User: The target is a PKD domain containing protein from Pseudomonadota.

Target sequence: MFRALGGGLIVNQGRKNVQSKIRRGIYRHYKGKRYEVLDVARHSESEEWLVVYRALYGDYGLWVRPVTLFLEPVATPEGEVPRFALEKAF

Starting minibinder: SEEEENEEEAEDILEIVAIFLNELEEAEQEGDFTFARGHLQYTEHLIRLLKEQMKKVSSSSSNYRKMRRYLARLEKYREMYNSYLAQNQ

Co-folded model of the target and the binder:
């Protein structure tokens, strides 16, 4: 069994760690549309963490996106901005 | 305090509902039912969310009264969309 120094690398770090970075709530995409992040989920085959979110426009469909791509900043003429900015945490 | 957190959450929920109700009103005014199923789904979601939050705040709170008003509006839209979808099967 593998153990990391001082932290217990394998104990609940995955889900809680991701949830500390991806709060449930309302986010604004940098192009202006709003989404509600409902939870995070693990992809059953790749084990990659995904953000589960709903568009608050159009058909109000559910979407998933890898956590890293959800958090990726975007370069604009005014500088770097979040691709999805948290507006209201639930 | 727990009471303050519940009131803050109520305010956040009320803002989401207000934004959505504005979209529903615009769609209704334009006669645009393109997204009726999605609108119905989210209406039902927000009805549940409001009912759950109303259990956590005082019934004498201004947020409680606002949630009751928004709940009534959402319930009218739920009926409107159910009727529309039943007619357009």
């Amino acid at each position: 069994m593998f153990r990391a120094l001082g932290g217990g690398l394998i104990v609940n770090q995955g889900r809680k760690n991701v949830q500390s970075k991806i709060r449930r709530g309302i986010y604004r995409h940098y192009k202006g549309k709003r989404y509600e992040v409902l939870d995070v989920a693990r992809h059953s085959e790749s084990e990659e963490w995904l953000v589960v979110y709903r568009a608050l426009y159009g058909d109000y469909g559910l979407w998933v996106r890898p956590v890293t791509l959800f958090l990726e900043p975007v370069a604009t003429p005014e500088g770097e901005v979040p691709r999805f900015a948290l507006e209201k945490a639930f | 305090s727990e009471e303050e957190e519940n009131e803050e959450e109520a305010e956040d929920i009320l803002e989401i509902v207000a934004i959505f109700l504005n979209e529903l009103e615009e769609a209704e005014q334009e006669g645009d039912f393109t997204f009726a199923r999605g609108h119905l789904q989210y209406t039902e979601h927000l009805i549940r969310l409001l009912k759950e939050q109303m259990k956590k705040v005082s019934s004498s709170s201004s947020n409680y009264r606002k949630m009751r008003r928004y709940l009534a509006r959402l319930e009218k839209y739920r009926e409107m969309y159910n009727s529309y979808l039943a007619q357009n099967q």

All structures and binding outcomes here are computed predictions, not measurements. What does Q41W, in the binder's second helix, do?

Reply: Predicted binding is essentially unchanged, so the starting design remains the parent sequence, the best so far on which each round builds. Q41 only grazes target R54, and the tryptophan cannot be placed reliably.

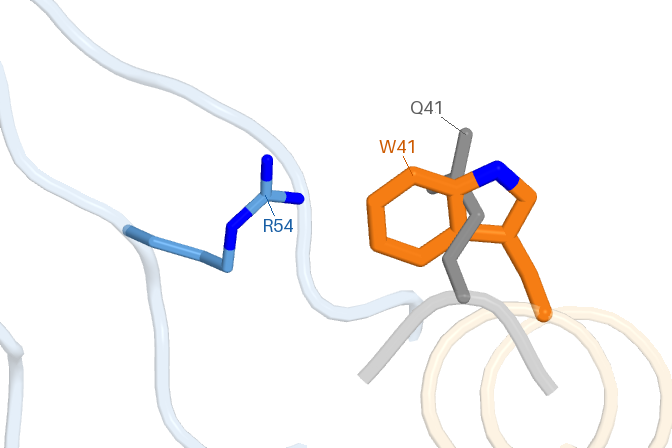
Q41W beside target R54, with the old side chain gray, the new one orange and target residues blue. Dashes in these pictures mark polar contacts in a single prediction; some don't hold up in repeat predictions, and the text doesn't count them.

User: What about its neighbor, with Y42L?

Reply: It ranks worse. Y42 hydrogen-bonds to target E36 and rests against target R54, L56 and Y60. Leucine's placement is uncertain, but it lacks both the hydroxyl and the broad ring, which may explain the loss.

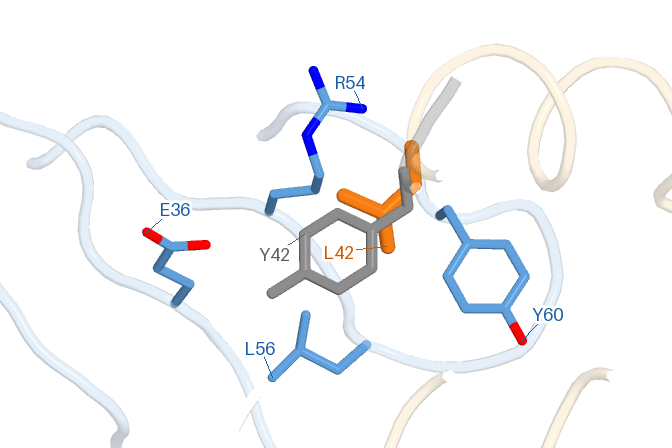
Y42L with target E36, R54, L56 and Y60.

User: And I16Q, in the first helix, together with Y42K?

Reply: Predicted binding is reduced. The pair replaces a hydrophobic side chain lying against target I26 and F90, as well as the tyrosine ring, with flexible polar ones. No dependable structure emerges, and the two effects cannot be separated.

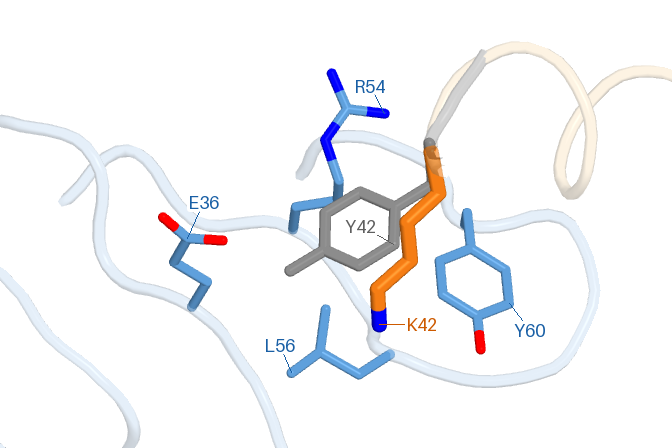
Y42K, laid onto the earlier design's pose, with target E36, R54, L56 and Y60.

User: How does E15A, in the first helix, fare?

Reply: It ranks far better and becomes the parent sequence. E15 forms a salt bridge with target K88, while alanine simply touches that lysine. Elsewhere, binder I16 gains contact with target E36 and L56, and binder I19 also reaches L56. Binder H39 loses target Y60, and binder Y42 loses target L56 and its hydrogen bond to E36. The small, helix-favoring alanine may let the first helix settle more snugly, outweighing the lost charge pair.

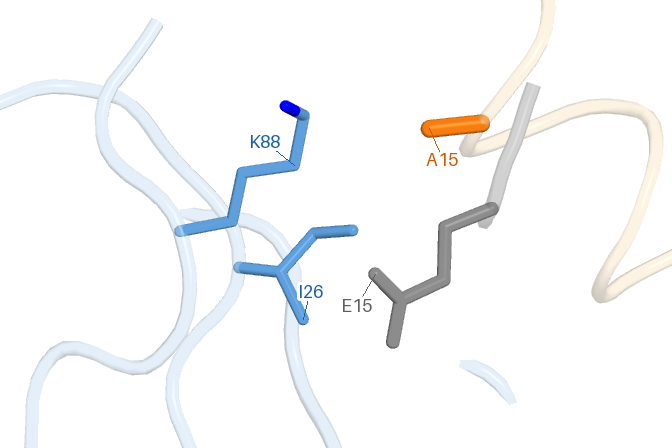
E15A with target I26 and K88.

User: What happens next door with I16S?

Reply: This is expected to be a much weaker binder. I16 now sits among target I26, E36, L56 and F90. Serine has no trustworthy modelled position, but is probably too small and polar for this mostly hydrophobic patch.

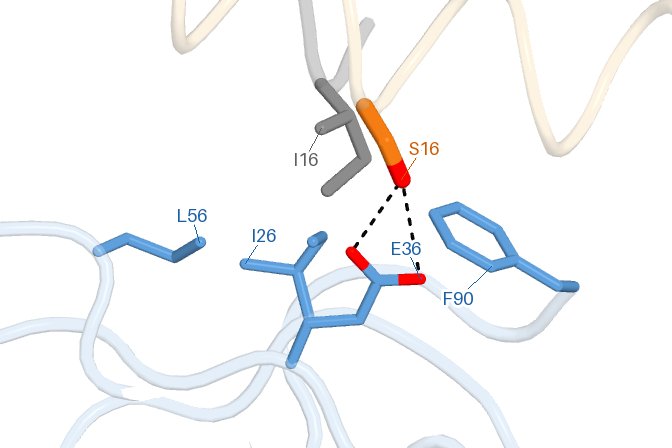
I16S with target I26, E36, L56 and F90.

User: And E23Q, further along that helix?

Reply: It is predicted to diminish binding. E23 lies against target Y60, whereas glutamine hydrogen-bonds to that residue and to the backbone of target L56. These contacts do not explain the drop, though the negative charge may matter.

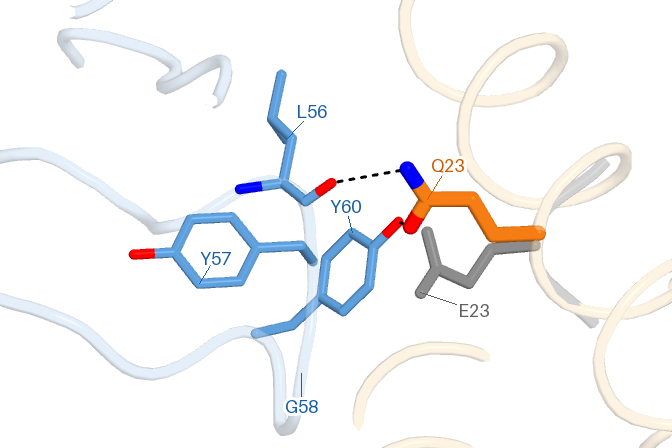
E23Q with target L56, Y57, G58 and Y60.

User: What does F35Q do in the binder's loop?

Reply: Predicted binding is sharply reduced. F35 covers G58 and D59 in a target loop, where glycine's lack of a side chain leaves the backbone accessible to a flat ring. Glutamine presumably offers a poorer surface, although its position is unresolved.

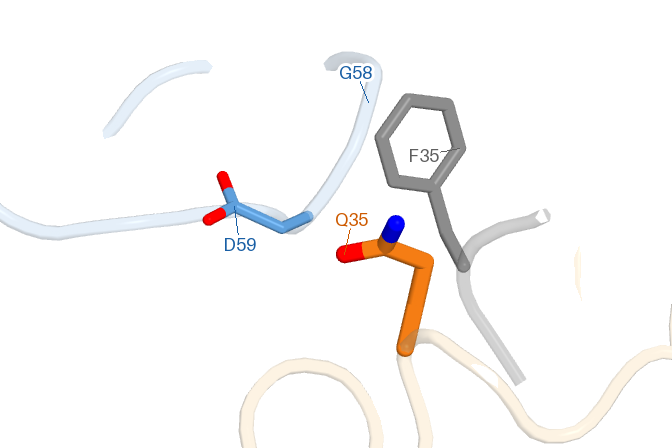
F35Q with target G58 and D59.

User: Back in the first helix, how about I16W?

Reply: It ranks far worse. The prediction settles on no clear arrangement, but tryptophan may be too bulky for isoleucine's place among target I26, E36, L56 and F90. Hydrophobicity alone seems insufficient here.

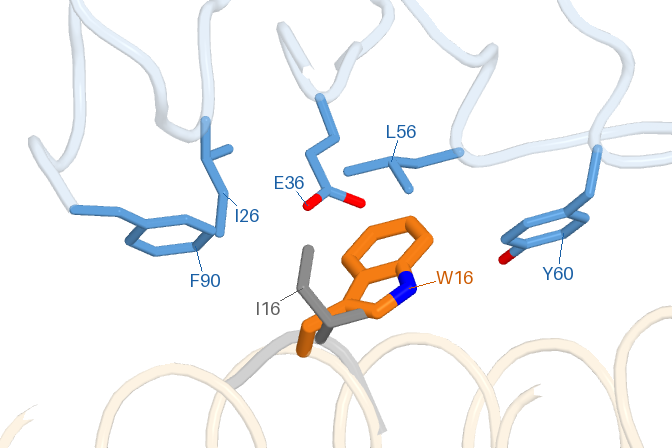
I16W, laid onto the earlier design's pose, with target I26, E36, L56, Y60 and F90.

User: And D12I, one helical turn earlier?

Reply: A much weaker binder is expected. In the parent sequence, D12 leans on target F90. Isoleucine might seem a natural partner for that ring, yet it cannot be placed with confidence. The position may prefer a small polar side chain.

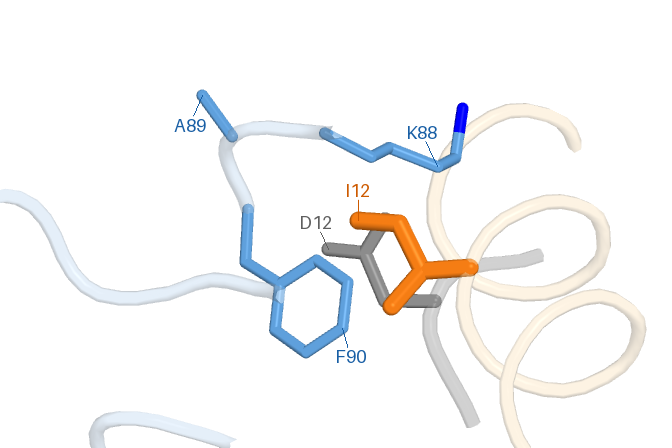
D12I with target K88, A89 and F90.

User: What comes of F35H in the loop?

Reply: Predicted binding is reduced. Histidine keeps phenylalanine's contacts with target G58 and D59, and the setback is smaller than with glutamine. That suggests a ring helps, with the larger, more hydrophobic phenyl ring suiting this surface better.

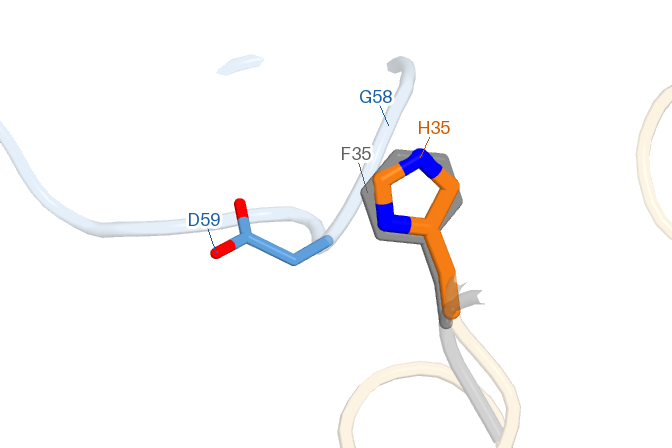
F35H with target G58 and D59.

User: How does D12N fare in the first helix?

Reply: Predicted binding is improved, and the substitution joins E15A in the parent sequence. Asparagine touches target F90 as aspartate does, and binder E9 gains a salt bridge with target R24. Removing the charge while keeping a similar size and a polar group may suit the aromatic neighbor.

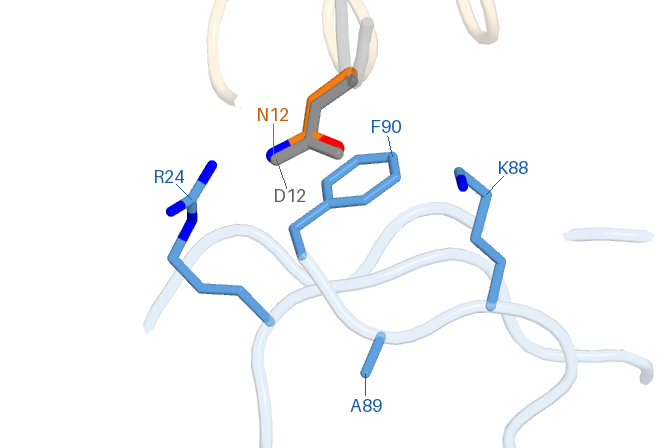
D12N with target R24, K88, A89 and F90.

User: What about G38D, in the second helix?

Reply: It ranks better and is carried forward. Glycine scarcely reaches target D59, whereas aspartate rests against it. The bridge from binder E9 to target R24 disappears. Neighboring acids would ordinarily repel, so the contacts do not readily explain the gain. Replacing a flexible glycine may steady the helix.

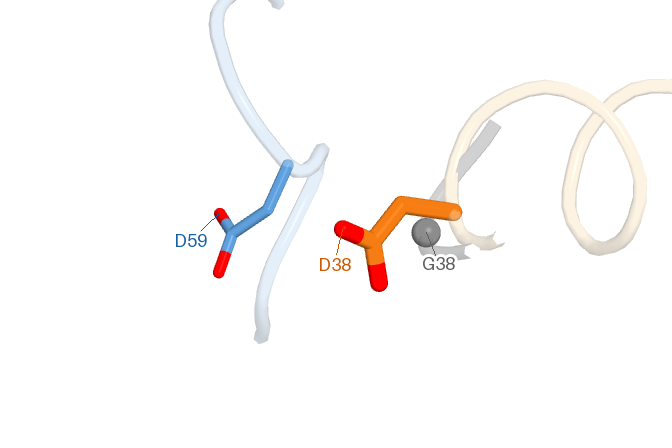
G38D beside target D59.

User: And I16V in the first helix?

Reply: Predicted binding is about the same, so the parent sequence keeps isoleucine. Valine retains target F90 but no longer reaches target I26, E36 or L56. Considering serine and tryptophan too, a compact, branched hydrophobic side chain seems to matter more than making each of those contacts.

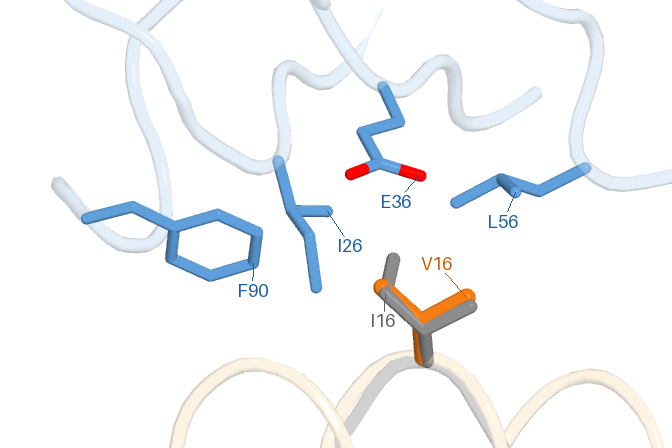
I16V with target I26, E36, L56 and F90.

User: What does N12D do on this parent sequence?

Reply: The reversal ranks worse, so asparagine stays. Both residues touch target F90, leaving charge as the likely difference. Asparagine is preferred even though this parent sequence lacks the bridge from binder E9 to target R24, suggesting that its advantage does not depend on that bridge.

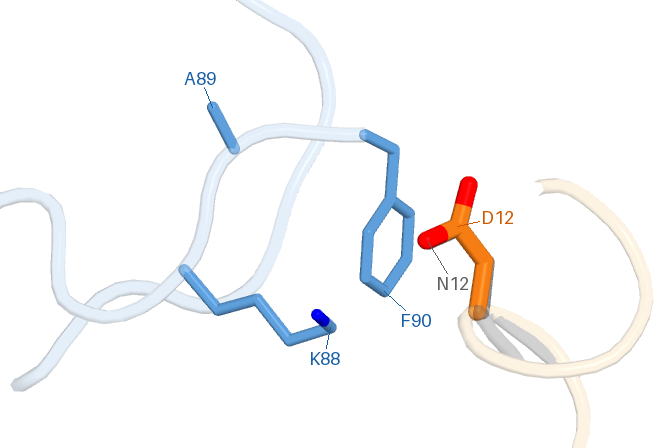
N12D with target K88, A89 and F90.

User: How about Y42N in the second helix?

Reply: It is predicted to diminish binding greatly. Tyrosine now spans target R54 and Y60, while asparagine reaches only Y60. Together with the leucine round, this points to the value of a large ring that can lie along the target's arginine.

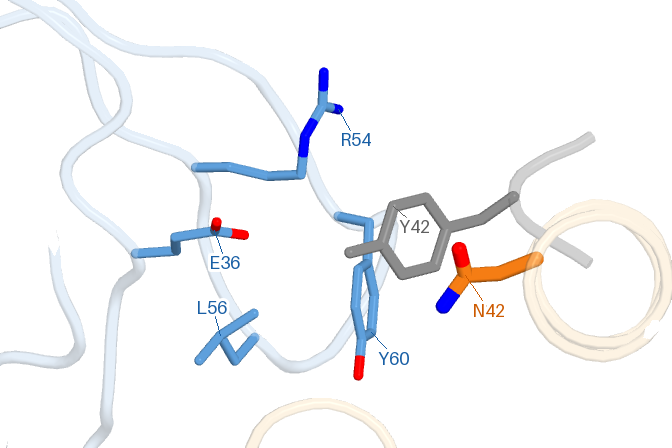
Y42N with target E36, R54, L56 and Y60.

User: What happens with F20M and E23F together, in the first helix?

Reply: The pair ranks far worse. Methionine keeps position 20 against target Y60, and F23 touches target Y57 as well as Y60. Losing the acid at 23 may be costly, as E23Q suggests, but this round cannot assign the loss to either substitution.

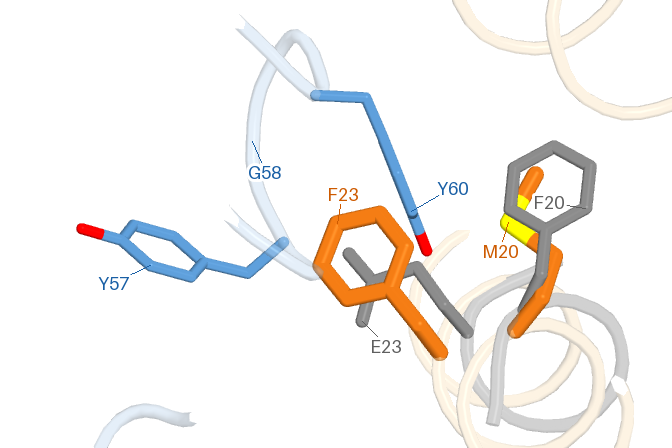
F20M and E23F with target Y57, G58 and Y60.

User: And F20W alone?

Reply: It is expected to be a weaker binder. Where phenylalanine meets only target Y60, tryptophan also reaches target L56 and Y57. Binder D38 and Q41 gain contact with Y60 too, Q41 with a hydrogen bond. The added contacts leave the decline unexplained, though the larger ring may fit awkwardly against the target loop.

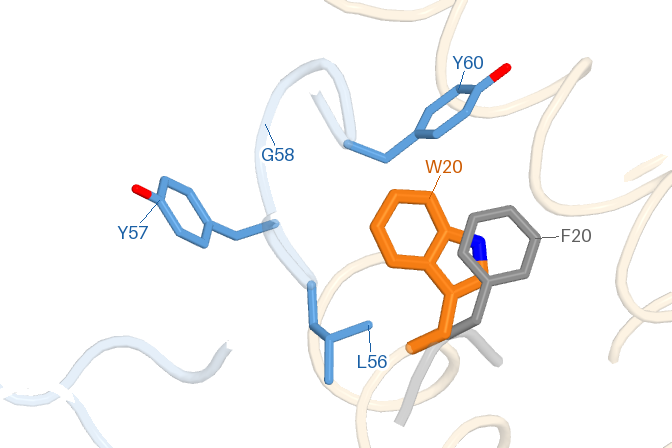
F20W with target L56, Y57, G58 and Y60.

User: What about F20V with L24I, in the same helix?

Reply: The pair is predicted to boost binding and enters the parent sequence. Valine preserves the contact with target Y60, which I24 just brushes, whereas L24 has no consistent target contact. Binder E23 gains a salt bridge with target K33, and target Y60 gains contact with binder D38 and a hydrogen bond with binder H39. Binder I16 loses target E36 and L56. Less bulk at 20 may let Y60 settle against the second helix, but neither substitution is tested alone.

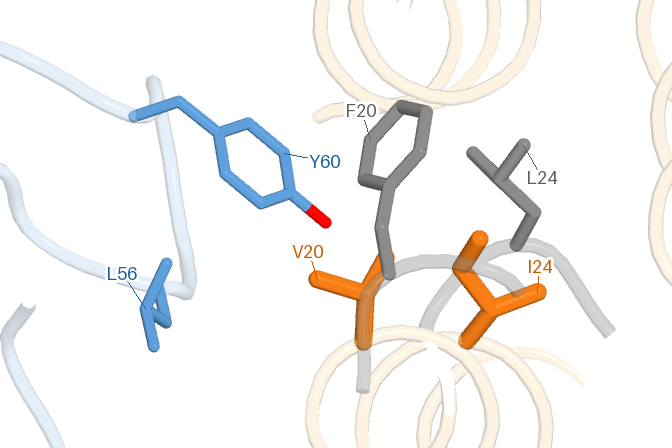
F20V and L24I with target L56 and Y60.

User: Which design ranks best overall?

Reply: The one carrying D12N, E15A, F20V, L24I and G38D. It ranks far better than the start, and its interface is predicted with confidence.

Final sequence: SEEEENEEEAENILAIVAIVLNEIEEAEQEGDFTFARDHLQYTEHLIRLLKEQMKKVSSSSSNYRKMRRYLARLEKYREMYNSYLAQNQ

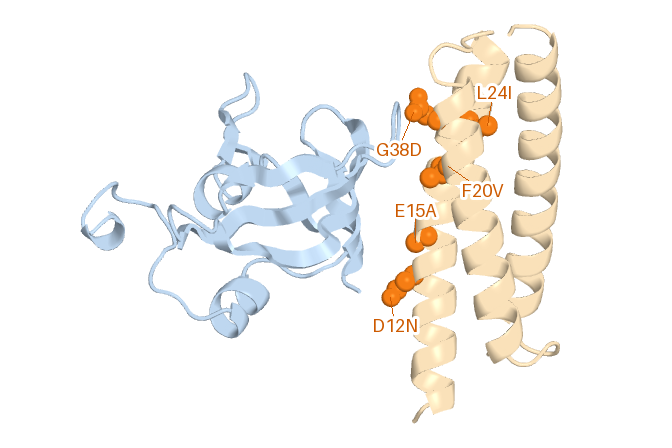
The whole final complex, with the target pale blue, the binder pale orange and side chains that differ from the start as orange spheres.

User: What does this target want from a binder?

Reply: Along the binder's first helix, the predictions favor compact side chains: neutral, polar asparagine at 12 against target F90, alanine at 15 against target K88, and isoleucine or valine at 16, also against F90. Binder I19 lies on target I26, R34 and L56, though no round varies it. Valine at 20 is favored in combination with isoleucine at 24, and glutamate at 23 can pair with target K33.

Around the target's loop, the predictions favor phenylalanine at binder position 35 over target G58 and D59, and tyrosine at 42 across target R54 and Y60. Aspartate is preferred to glycine at 38, and binder H39, also never varied, hydrogen-bonds to target Y60.

They disfavor isoleucine or aspartate at 12, serine or tryptophan at 16, tryptophan at 20, glutamine at 23, and every replacement tried for the rings at 35 and 42. Extra contacts or hydrogen bonds alone are no assurance of stronger predicted binding.